# Changing a nanobody against a putative pre-16S rRNA nuclease

The target is a putative pre-16S rRNA nuclease from a Marinimicrobia bacterium.

Target sequence: MGRLLGIDYGEKRVGVAISDPTGTIASALDTILFKSKEDLFQQLKKRIALEDIAGVVVGMPFGMKGQVTAQTETVQKFISELRSQLSVSVNSADERLSSVEAGRVLREQGHQPSRNKAMVDSTAAAIILQSYLDGKKL

Starting nanobody, numbered sequentially: QVQLVESGGGLVQPGGSLRLSCAASGFTFSRFDMNWYRQVPGQGLEWVTSILVSGLIFYADSVKGRFTVSRDNPKSTVSLQMNSLKPEDTGVYYCMALRISPGLVLHWGQGTQVTVSS

Predicted starting complex, target first:
């Protein structure tokens, strides 16, 4: 399986995670700030080439009952556009509780999630990616 | 009990160097990705660098070429060599241990102050 990149897509920021080369363990990295989708695609292409990424996993923000929301549609459109831009696979994974879980862990450590937005975003991306990797092992 | 203890902070002049160390205990250090974050006055927490279980290393653009992270799994330590320091590097530096699986585990240190000032 090659190295995968995990993405928690947002309006102005993307949380980023990366897997090991065997596609087993996800690690949180950083947050990409961007001014436009074109800027984001350029930054992602650069990251993919630099780290020899074999595929991308994007978190899908379904509603709490699994329903499609406006945010879900926004991310579906983003994934479609990303597939047209990249030569590597683009898959999705359910992200309903990933940001909540990251925020909960940070609050338990005494840190405020609003002060740690970059950390929350990258940790959420790692949770998303790890969930995808664990599902592929089954 | 889990502990992460940072040391090596202090006051340094612009252009100077400091070496931070983070000593870990109470968990299996070699299974955790290790990270450095900094709290800059008046700003949020900023990611500085990560050194993964695999040995893969990443840096924030603002510190590339000036900072070098390393880890010593037998000694359960992670270090941050900071060269060519700038006033903008002033802040409280935290080490953080992260294991996403099995089960999400995240540990923070208490922080060490770095002040870059003439």
């Amino acid at each position: 399986m090659g190295r995968l990149l995990g993405i928690d897509y947002g309006e102005k920021r993307v949380g980023v995670a990366i897997s090991d080369p065997t596609g087993t363990i996800a690690s949180a990295l950083d947050t990409i700030l961007f001014k436009s989708k074109e800027d984001l695609f350029q930054q992602l292409k650069k990251r993919i080439a630099l780290e020899d990424i074999a595929g991308v996993v994007v978190g899908m923000p379904f509603g709490m009952k699994g329903q499609v929301t406006a945010q879900t549609e926004t991310v579906q459109k983003f994934i479609s556009e990303l597939r047209s831009q990249l030569s590597v696979s683009v898959n999705s994974a359910d992200e309903r509780l990933s940001s909540v879980e990251a925020g909960r862990v940070l609050r338990e450590q005494g840190h405020q999630p609003s002060r740690n937005k970059a950390m929350v975003d990258s940790t959420a991306a790692a949770i998303i990616l790890q969930s995808y990797l664990d599902g592929k092992k089954l | 009990q889990v502990q992460l203890v940072e040391s090596g902070g202090g006051l340094v002049q612009p252009g100077g160097s400091l070496r931070l160390s983070c000593a870990a205990s109470g968990f299996t250090f070699s299974r955790f990705d290790m990270n450095w974050y900094r709290q800059v006055p008046g700003q949020g927490l900023e990611w500085v660098t990560s050194i993964l279980v695999s040995g893969l290393i990443f840096y924030a653009d603002s510190v590339k070429g000036r900072f070098t992270v390393s880890r010593d799994n037998p000694k359960s330590t992670v270090s941050l060599q900071m060269n060519s320091l700038k006033p903008e590097d002033t802040g409280v530096y935290y080490c953080m241990a992260l294991r996403i699986s099995p089960g999400l585990v995240l540990h923070w240190g208490q922080g060490t102050q770095v002040t870059v000032s003439s």

Nothing here is measured in a lab: structures and outcomes alike are computed predictions.

## The three CDR loops

The starting binder has no reliable placement on the target, so its CDR3 residue Leu106 has no known partners. Is predicted binding preserved, improved or reduced by L106V?

Result: Reduced. The shorter valine leaves the placement uncertain, so contacts cannot explain why.

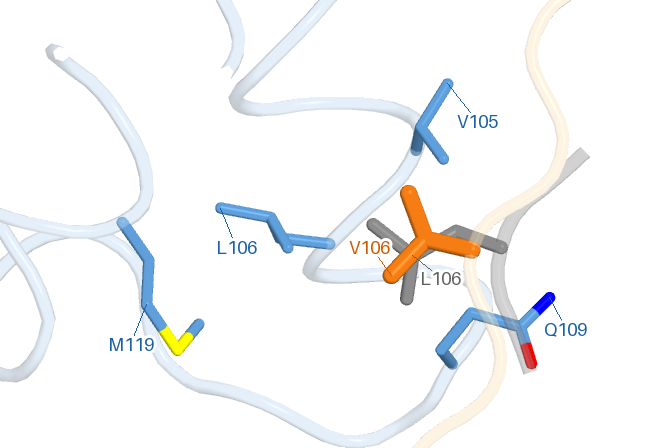
L106V near target Leu106 and Met119, with the old side chain gray, the new orange and target residues blue. Only one of the repeated predictions is pictured each time, with dashes for its possible hydrogen bonds; a bond that most other predictions lack is treated as absent in the text.

The binder's Asp33 (CDR1) and Ile100 (CDR3) likewise lack defined contacts. How is modelled binding affected by D33N/I100E?

Result: Negatively. No dependable pose emerges, and the effects of removing one negative charge and adding another cannot be separated.

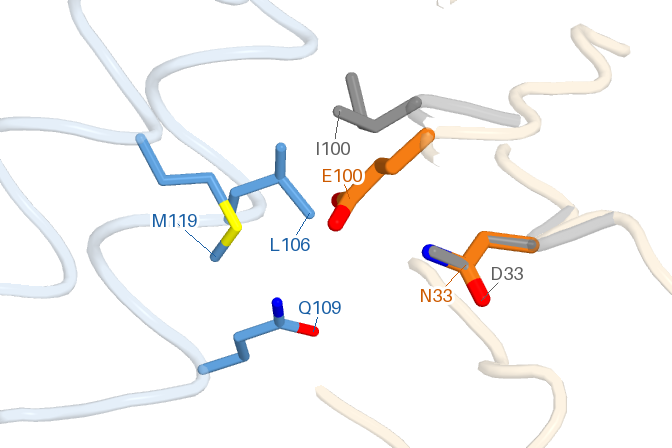
D33N/I100E near target Gln109 and Met119, with the old binder laid onto the new pose.

The binder's Leu52, in CDR2, has no established partner yet. How does L52I stack up against the parent on predicted binding?

Result: Behind it. Isoleucine only moves a branch toward the backbone, and the unsettled structure offers no explanation.

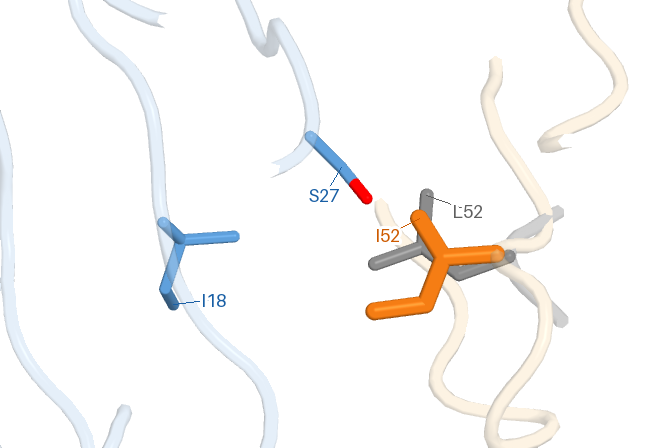
L52I beside target Ile18 and Ser27.

The binder's CDR3 leucines 98 and 106 are also unplaced. Does L98F/L106I sacrifice predicted binding strength?

Result: No, strength improves, and this variant becomes the parent. The binder now docks convincingly, with Phe98 against target Ala28 and Ala126, and Ile106 against the target's Leu106. Small alanines plausibly leave room for a ring, though this variant cannot divide the credit.

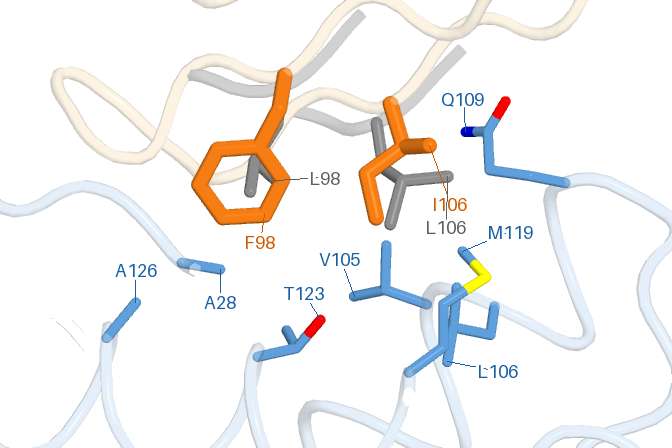
L98F/L106I among target Ala28, Leu106 and Ala126.

## CDR2 and CDR3 side chains

The binder's Ser54, in CDR2, makes no lasting contact. What does S54E do to predicted affinity?

Result: Raises it greatly, and the change is kept. Glu54 forms a salt bridge with target Arg3, probably because glutamate supplies both the reach and the negative charge that serine lacks.

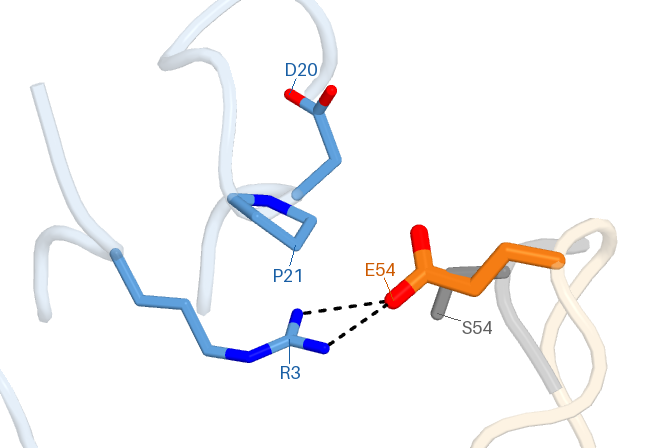
S54E with target Arg3, Asp20 and Pro21.

The binder's Ile100 nestles between target Ala26, on a strand, and Ala126, Ile127 and Gln130, on a helix. Does I100S leave predicted binding better or worse?

Result: Much worse. The pose becomes unreliable. A small, polar serine probably cannot fill this largely hydrophobic site.

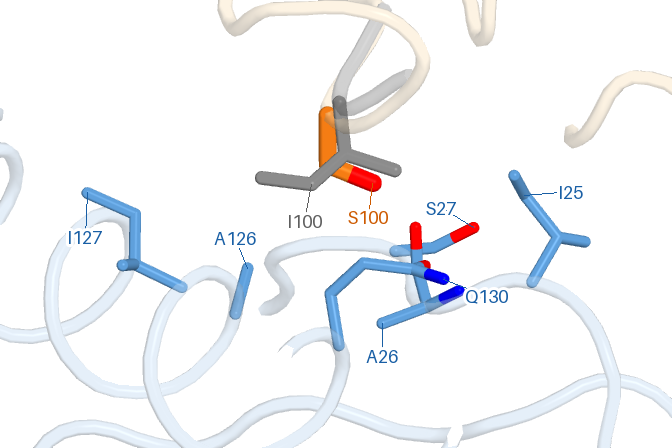
I100S laid onto the parent's pose, near target Ala26, Ala126 and Ile127.

The binder's Phe58 (CDR2) lies against target Ile18, Leu29 and Glu51, while its Leu104 (CDR3) meets Val105, Thr123 and Ile127. Is predicted binding preserved, improved or reduced by F58N/L104I?

Result: Sharply reduced, with no trustworthy pose. Losing the ring's nonpolar surface could be responsible, as could the altered branching at 104.

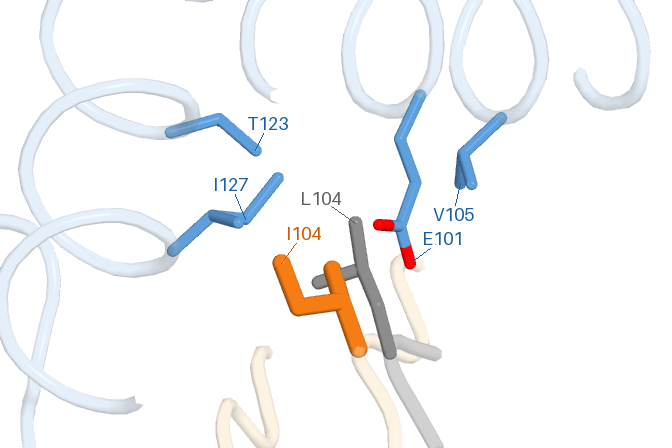
L104I laid onto the parent's pose, near target Val105, Thr123 and Ile127.

The binder's Leu56, in CDR2, only grazes target Arg3 and Glu51. How is modelled binding affected by L56G?

Result: Positively, and Gly56 joins the parent. It still just brushes Arg3, but contacts appear elsewhere: binder Phe58 reaches Arg3, and framework Trp47 meets target Leu29. Framework Asp61 also forms a salt bridge with target Lys46. Removing an underused side chain may let this flank settle closer.

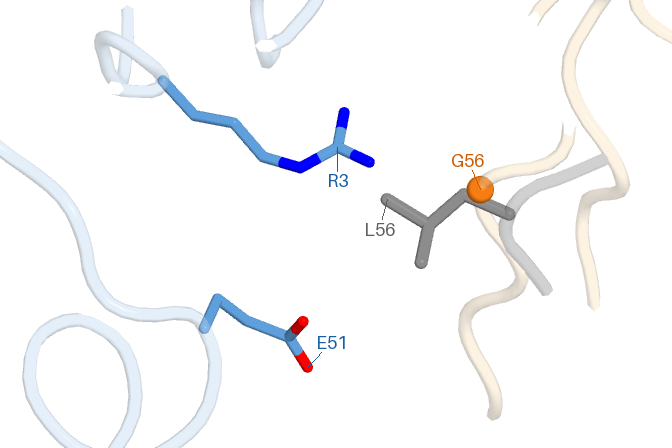
L56G beside target Arg3 and Glu51.

## Around CDR3 positions 98 to 101

The binder's Phe98 rests against target Ala28 and Ala126. How does F98Y stack up against the parent on predicted binding?

Result: Far behind it. The model cannot place this variant with confidence. Tyrosine adds only a hydroxyl, which may be hard to accommodate without disturbing the surrounding packing.

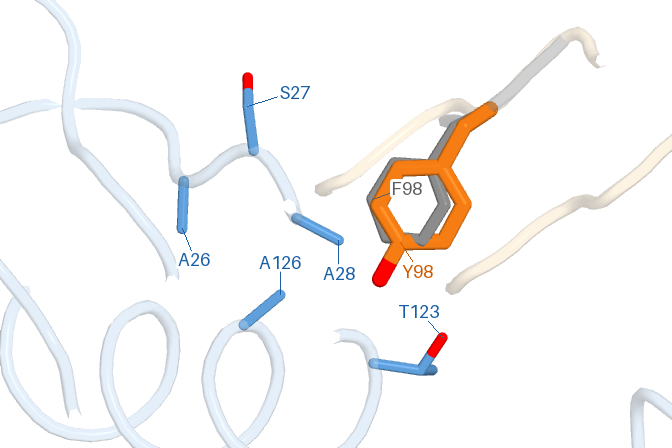
F98Y laid onto the parent's pose, near target Ala28, Thr123 and Ala126.

That same ring on the target's alanines can revert to the starting leucine. Does F98L sacrifice predicted binding strength?

Result: Yes, a great deal. Leu98 finds no steady partner and the binder shifts, with Ile100 losing target Ile25 and Ile106 losing target Leu106. This isolates Phe98's importance: its broad ring seems to hold CDR3 in position.

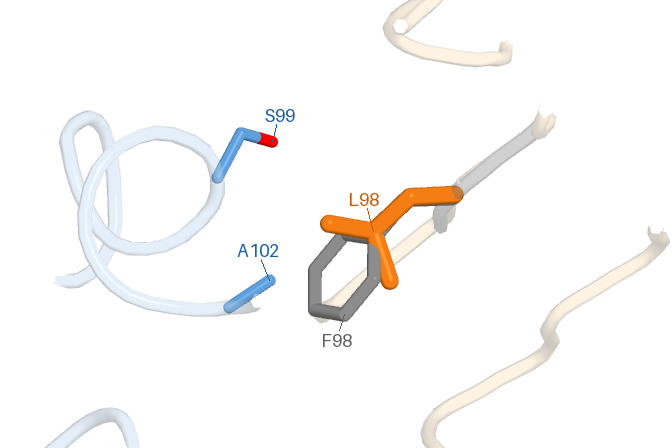
F98L near target Ser99 and Ala102, with the old binder laid onto the new pose.

The binder's Gly56 skims target Arg3, and its Ile100 contacts Ile25, Ala26, Ala126, Ile127 and Gln130. What does G56D/I100V do to predicted affinity?

Result: Lowers it steeply, leaving no credible pose. Aspartate may crowd or constrain CDR2, and valine offers less surface, but neither can be singled out.

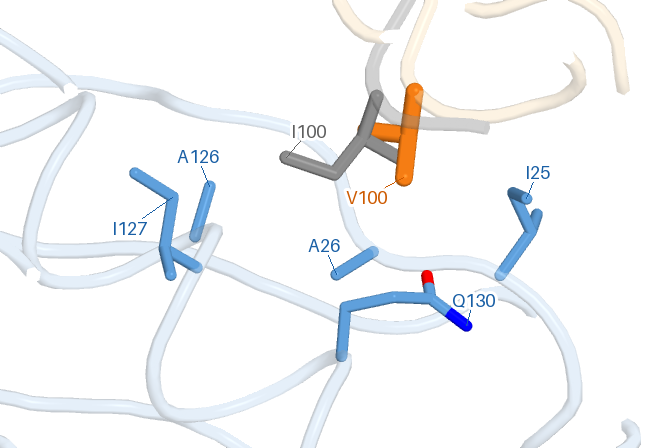
I100V laid onto the parent's pose, near target Ile25, Ala126 and Ile127.

The binder's Glu54 pairs with target Arg3 and leans on Asp20 and Pro21, while Ile100 occupies its site between strand and helix. Does E54S/I100V leave predicted binding better or worse?

Result: Much worse. Val100 keeps all of isoleucine's partners, and binder Phe98 and Ser101 gain target Thr123 and Gln130, respectively. However, Ser54 merely brushes Asp20, and both it and Phe58 are off Arg3. The missing salt bridge is the likelier cause, though valine may contribute.

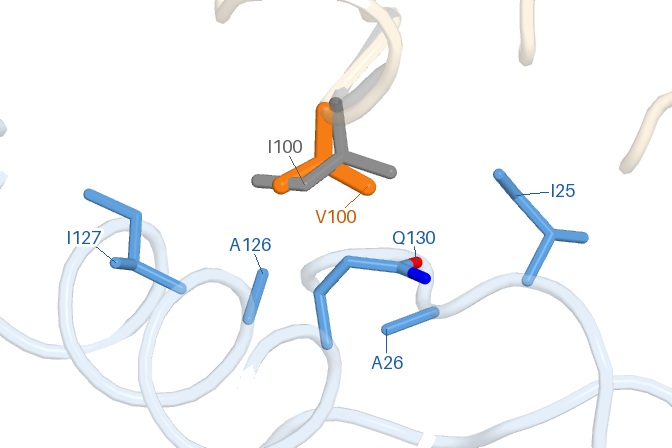
I100V among target Ile25, Ala26, Ala126, Ile127 and Gln130.

In the parent, Glu54 holds target Arg3 and Phe98 covers target Ala28 and Ala126. Is predicted binding preserved, improved or reduced by E54S/F98Y?

Result: Greatly reduced. Tyr98 does find a place here, touching target Ala28 and Met119 and hydrogen bonding to Thr123, while framework Trp108 bonds to target Asn116. But the salt bridge goes, and binder Ile100 loses target Ile25 and Gln130. The new hydrogen bonds apparently cannot repay those losses.

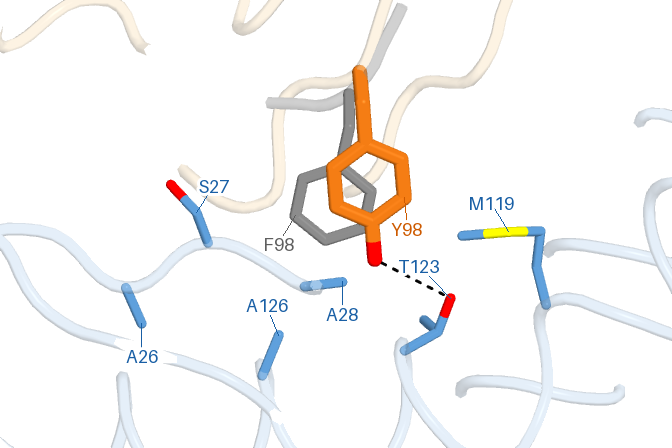
F98Y among target Ala28, Met119, Thr123 and Ala126.

The binder's Ser101 makes only glancing contact with target Ile25. How is modelled binding affected by S101A?

Result: It isn't, really, and the parent keeps serine. Alanine touches Ile25 just as lightly, suggesting that the hydroxyl contributes little.

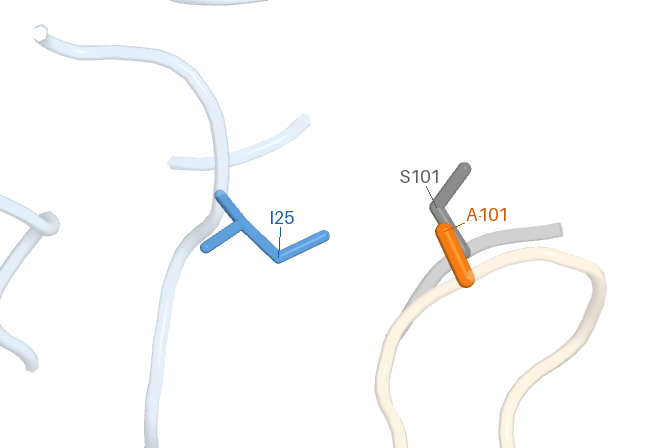
S101A beside target Ile25.

## The CDR2 flank and neighbouring CDR3

The binder's Phe58 sits among target Arg3, Ile18, Leu29 and Glu51. How does F58K stack up against the parent on predicted binding?

Result: Far behind it, with the docking now uncertain. Although Glu51 could offer an opposite charge, lysine probably covers Ile18 and Leu29 poorly and may repel Arg3.

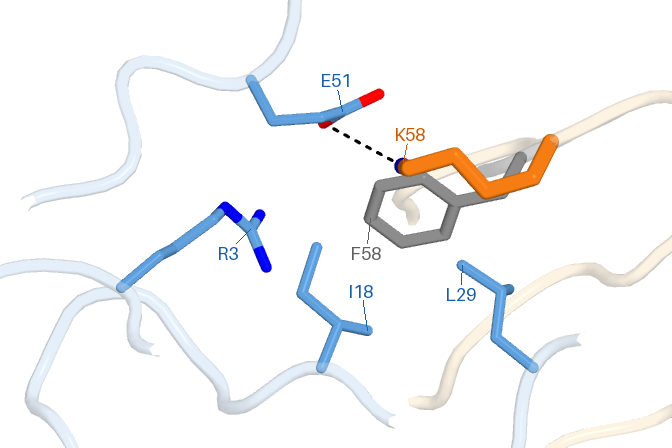
F58K with target Arg3, Ile18, Leu29 and Glu51.

The binder's Glu54 bridges to target Arg3, and its Leu104 lies against target Val105 and Thr123. Does E54M/L104N sacrifice predicted binding strength?

Result: Yes, heavily, and no firm pose remains. Methionine cannot form a salt bridge, and asparagine puts a polar group on a hydrophobic contact. Either could account for the drop.

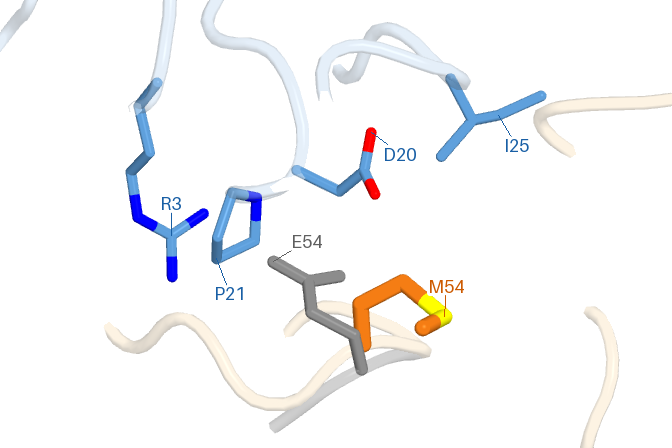
E54M laid onto the parent's pose, near target Arg3, Asp20 and Pro21.

The binder's Leu52 rests on target Ser27, in a strand. What does L52Y do to predicted affinity?

Result: Lowers it sharply, and the placement becomes doubtful. Tyrosine may be too bulky here. Isoleucine also fell behind, albeit in an unplaced binder, so shape may matter alongside size.

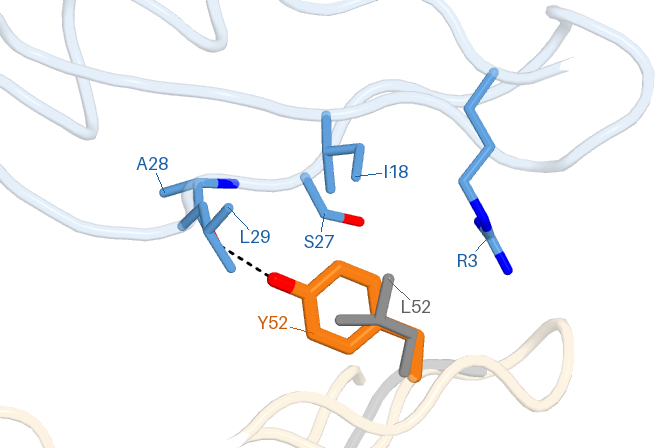
L52Y near target Ile18, Ser27 and Leu29.

The binder's Ile100 spans target Ile25 and Ala26 on one side and Ala126, Ile127 and Gln130 on the other. Does I100P leave predicted binding better or worse?

Result: Much worse, without a dependable pose. Proline is nonpolar, but it has less reach and restricts the backbone, which could distort CDR3.

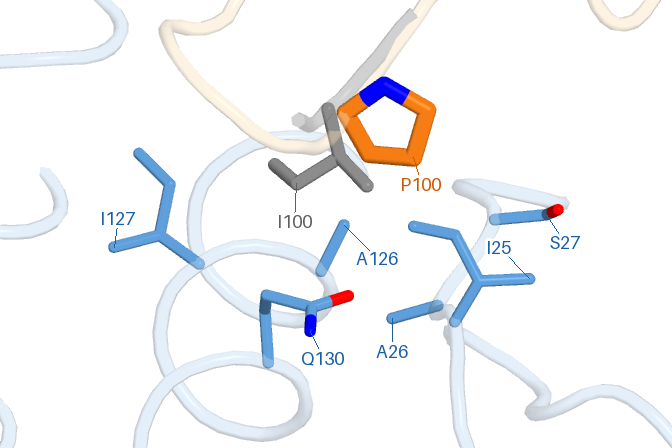
I100P laid onto the parent's pose, near target Ala26, Ala126 and Ile127.

## What this target wants from a binder

The best design overall carries S54E/L56G/L98F/L106I. It has a confidently modelled interface and is predicted to bind far better than the start.

Final sequence: QVQLVESGGGLVQPGGSLRLSCAASGFTFSRFDMNWYRQVPGQGLEWVTSILVEGGIFYADSVKGRFTVSRDNPKSTVSLQMNSLKPEDTGVYYCMAFRISPGLVIHWGQGTQVTVSS

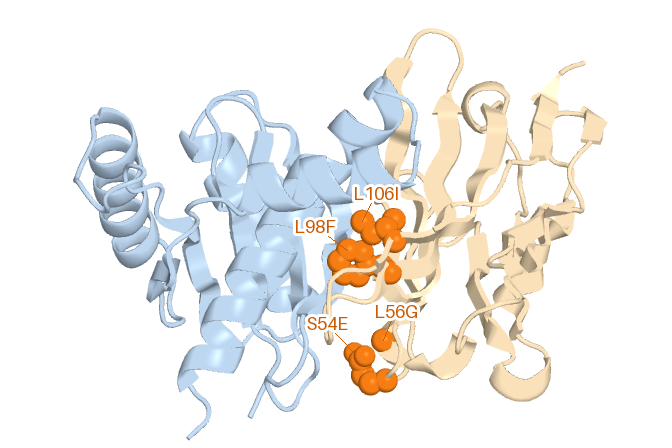
The final complex, with the target pale blue, the binder pale orange and side chains that differ from the start as orange spheres.

In CDR3, the predictions favor closely fitted hydrophobic side chains: phenylalanine at 98 over the target's Ala28 and Ala126, and isoleucine at 100 between strand and helix. Binder Leu104 and Ile106 extend this patch to target Val105 and Leu106, though their individual contributions are not isolated.

In CDR2, they favor glutamate at 54 to pair with target Arg3, glycine at 56, an aromatic ring at 58 against target Ile18 and Leu29, and leucine at 52.

The rest of the binder adds modelled support. Asp33 hydrogen bonds to target Ser27, and Asp61 pairs with target Lys46. Framework Trp47 lies on target Leu29, while Tyr37 and Trp108 meet target Met119.

The predictions argue against losing the charge at binder position 54, putting tyrosine at 52 or 98, leucine at 98, lysine at 58, or serine or proline at 100. Peripheral position 101 accepts serine or alanine about equally.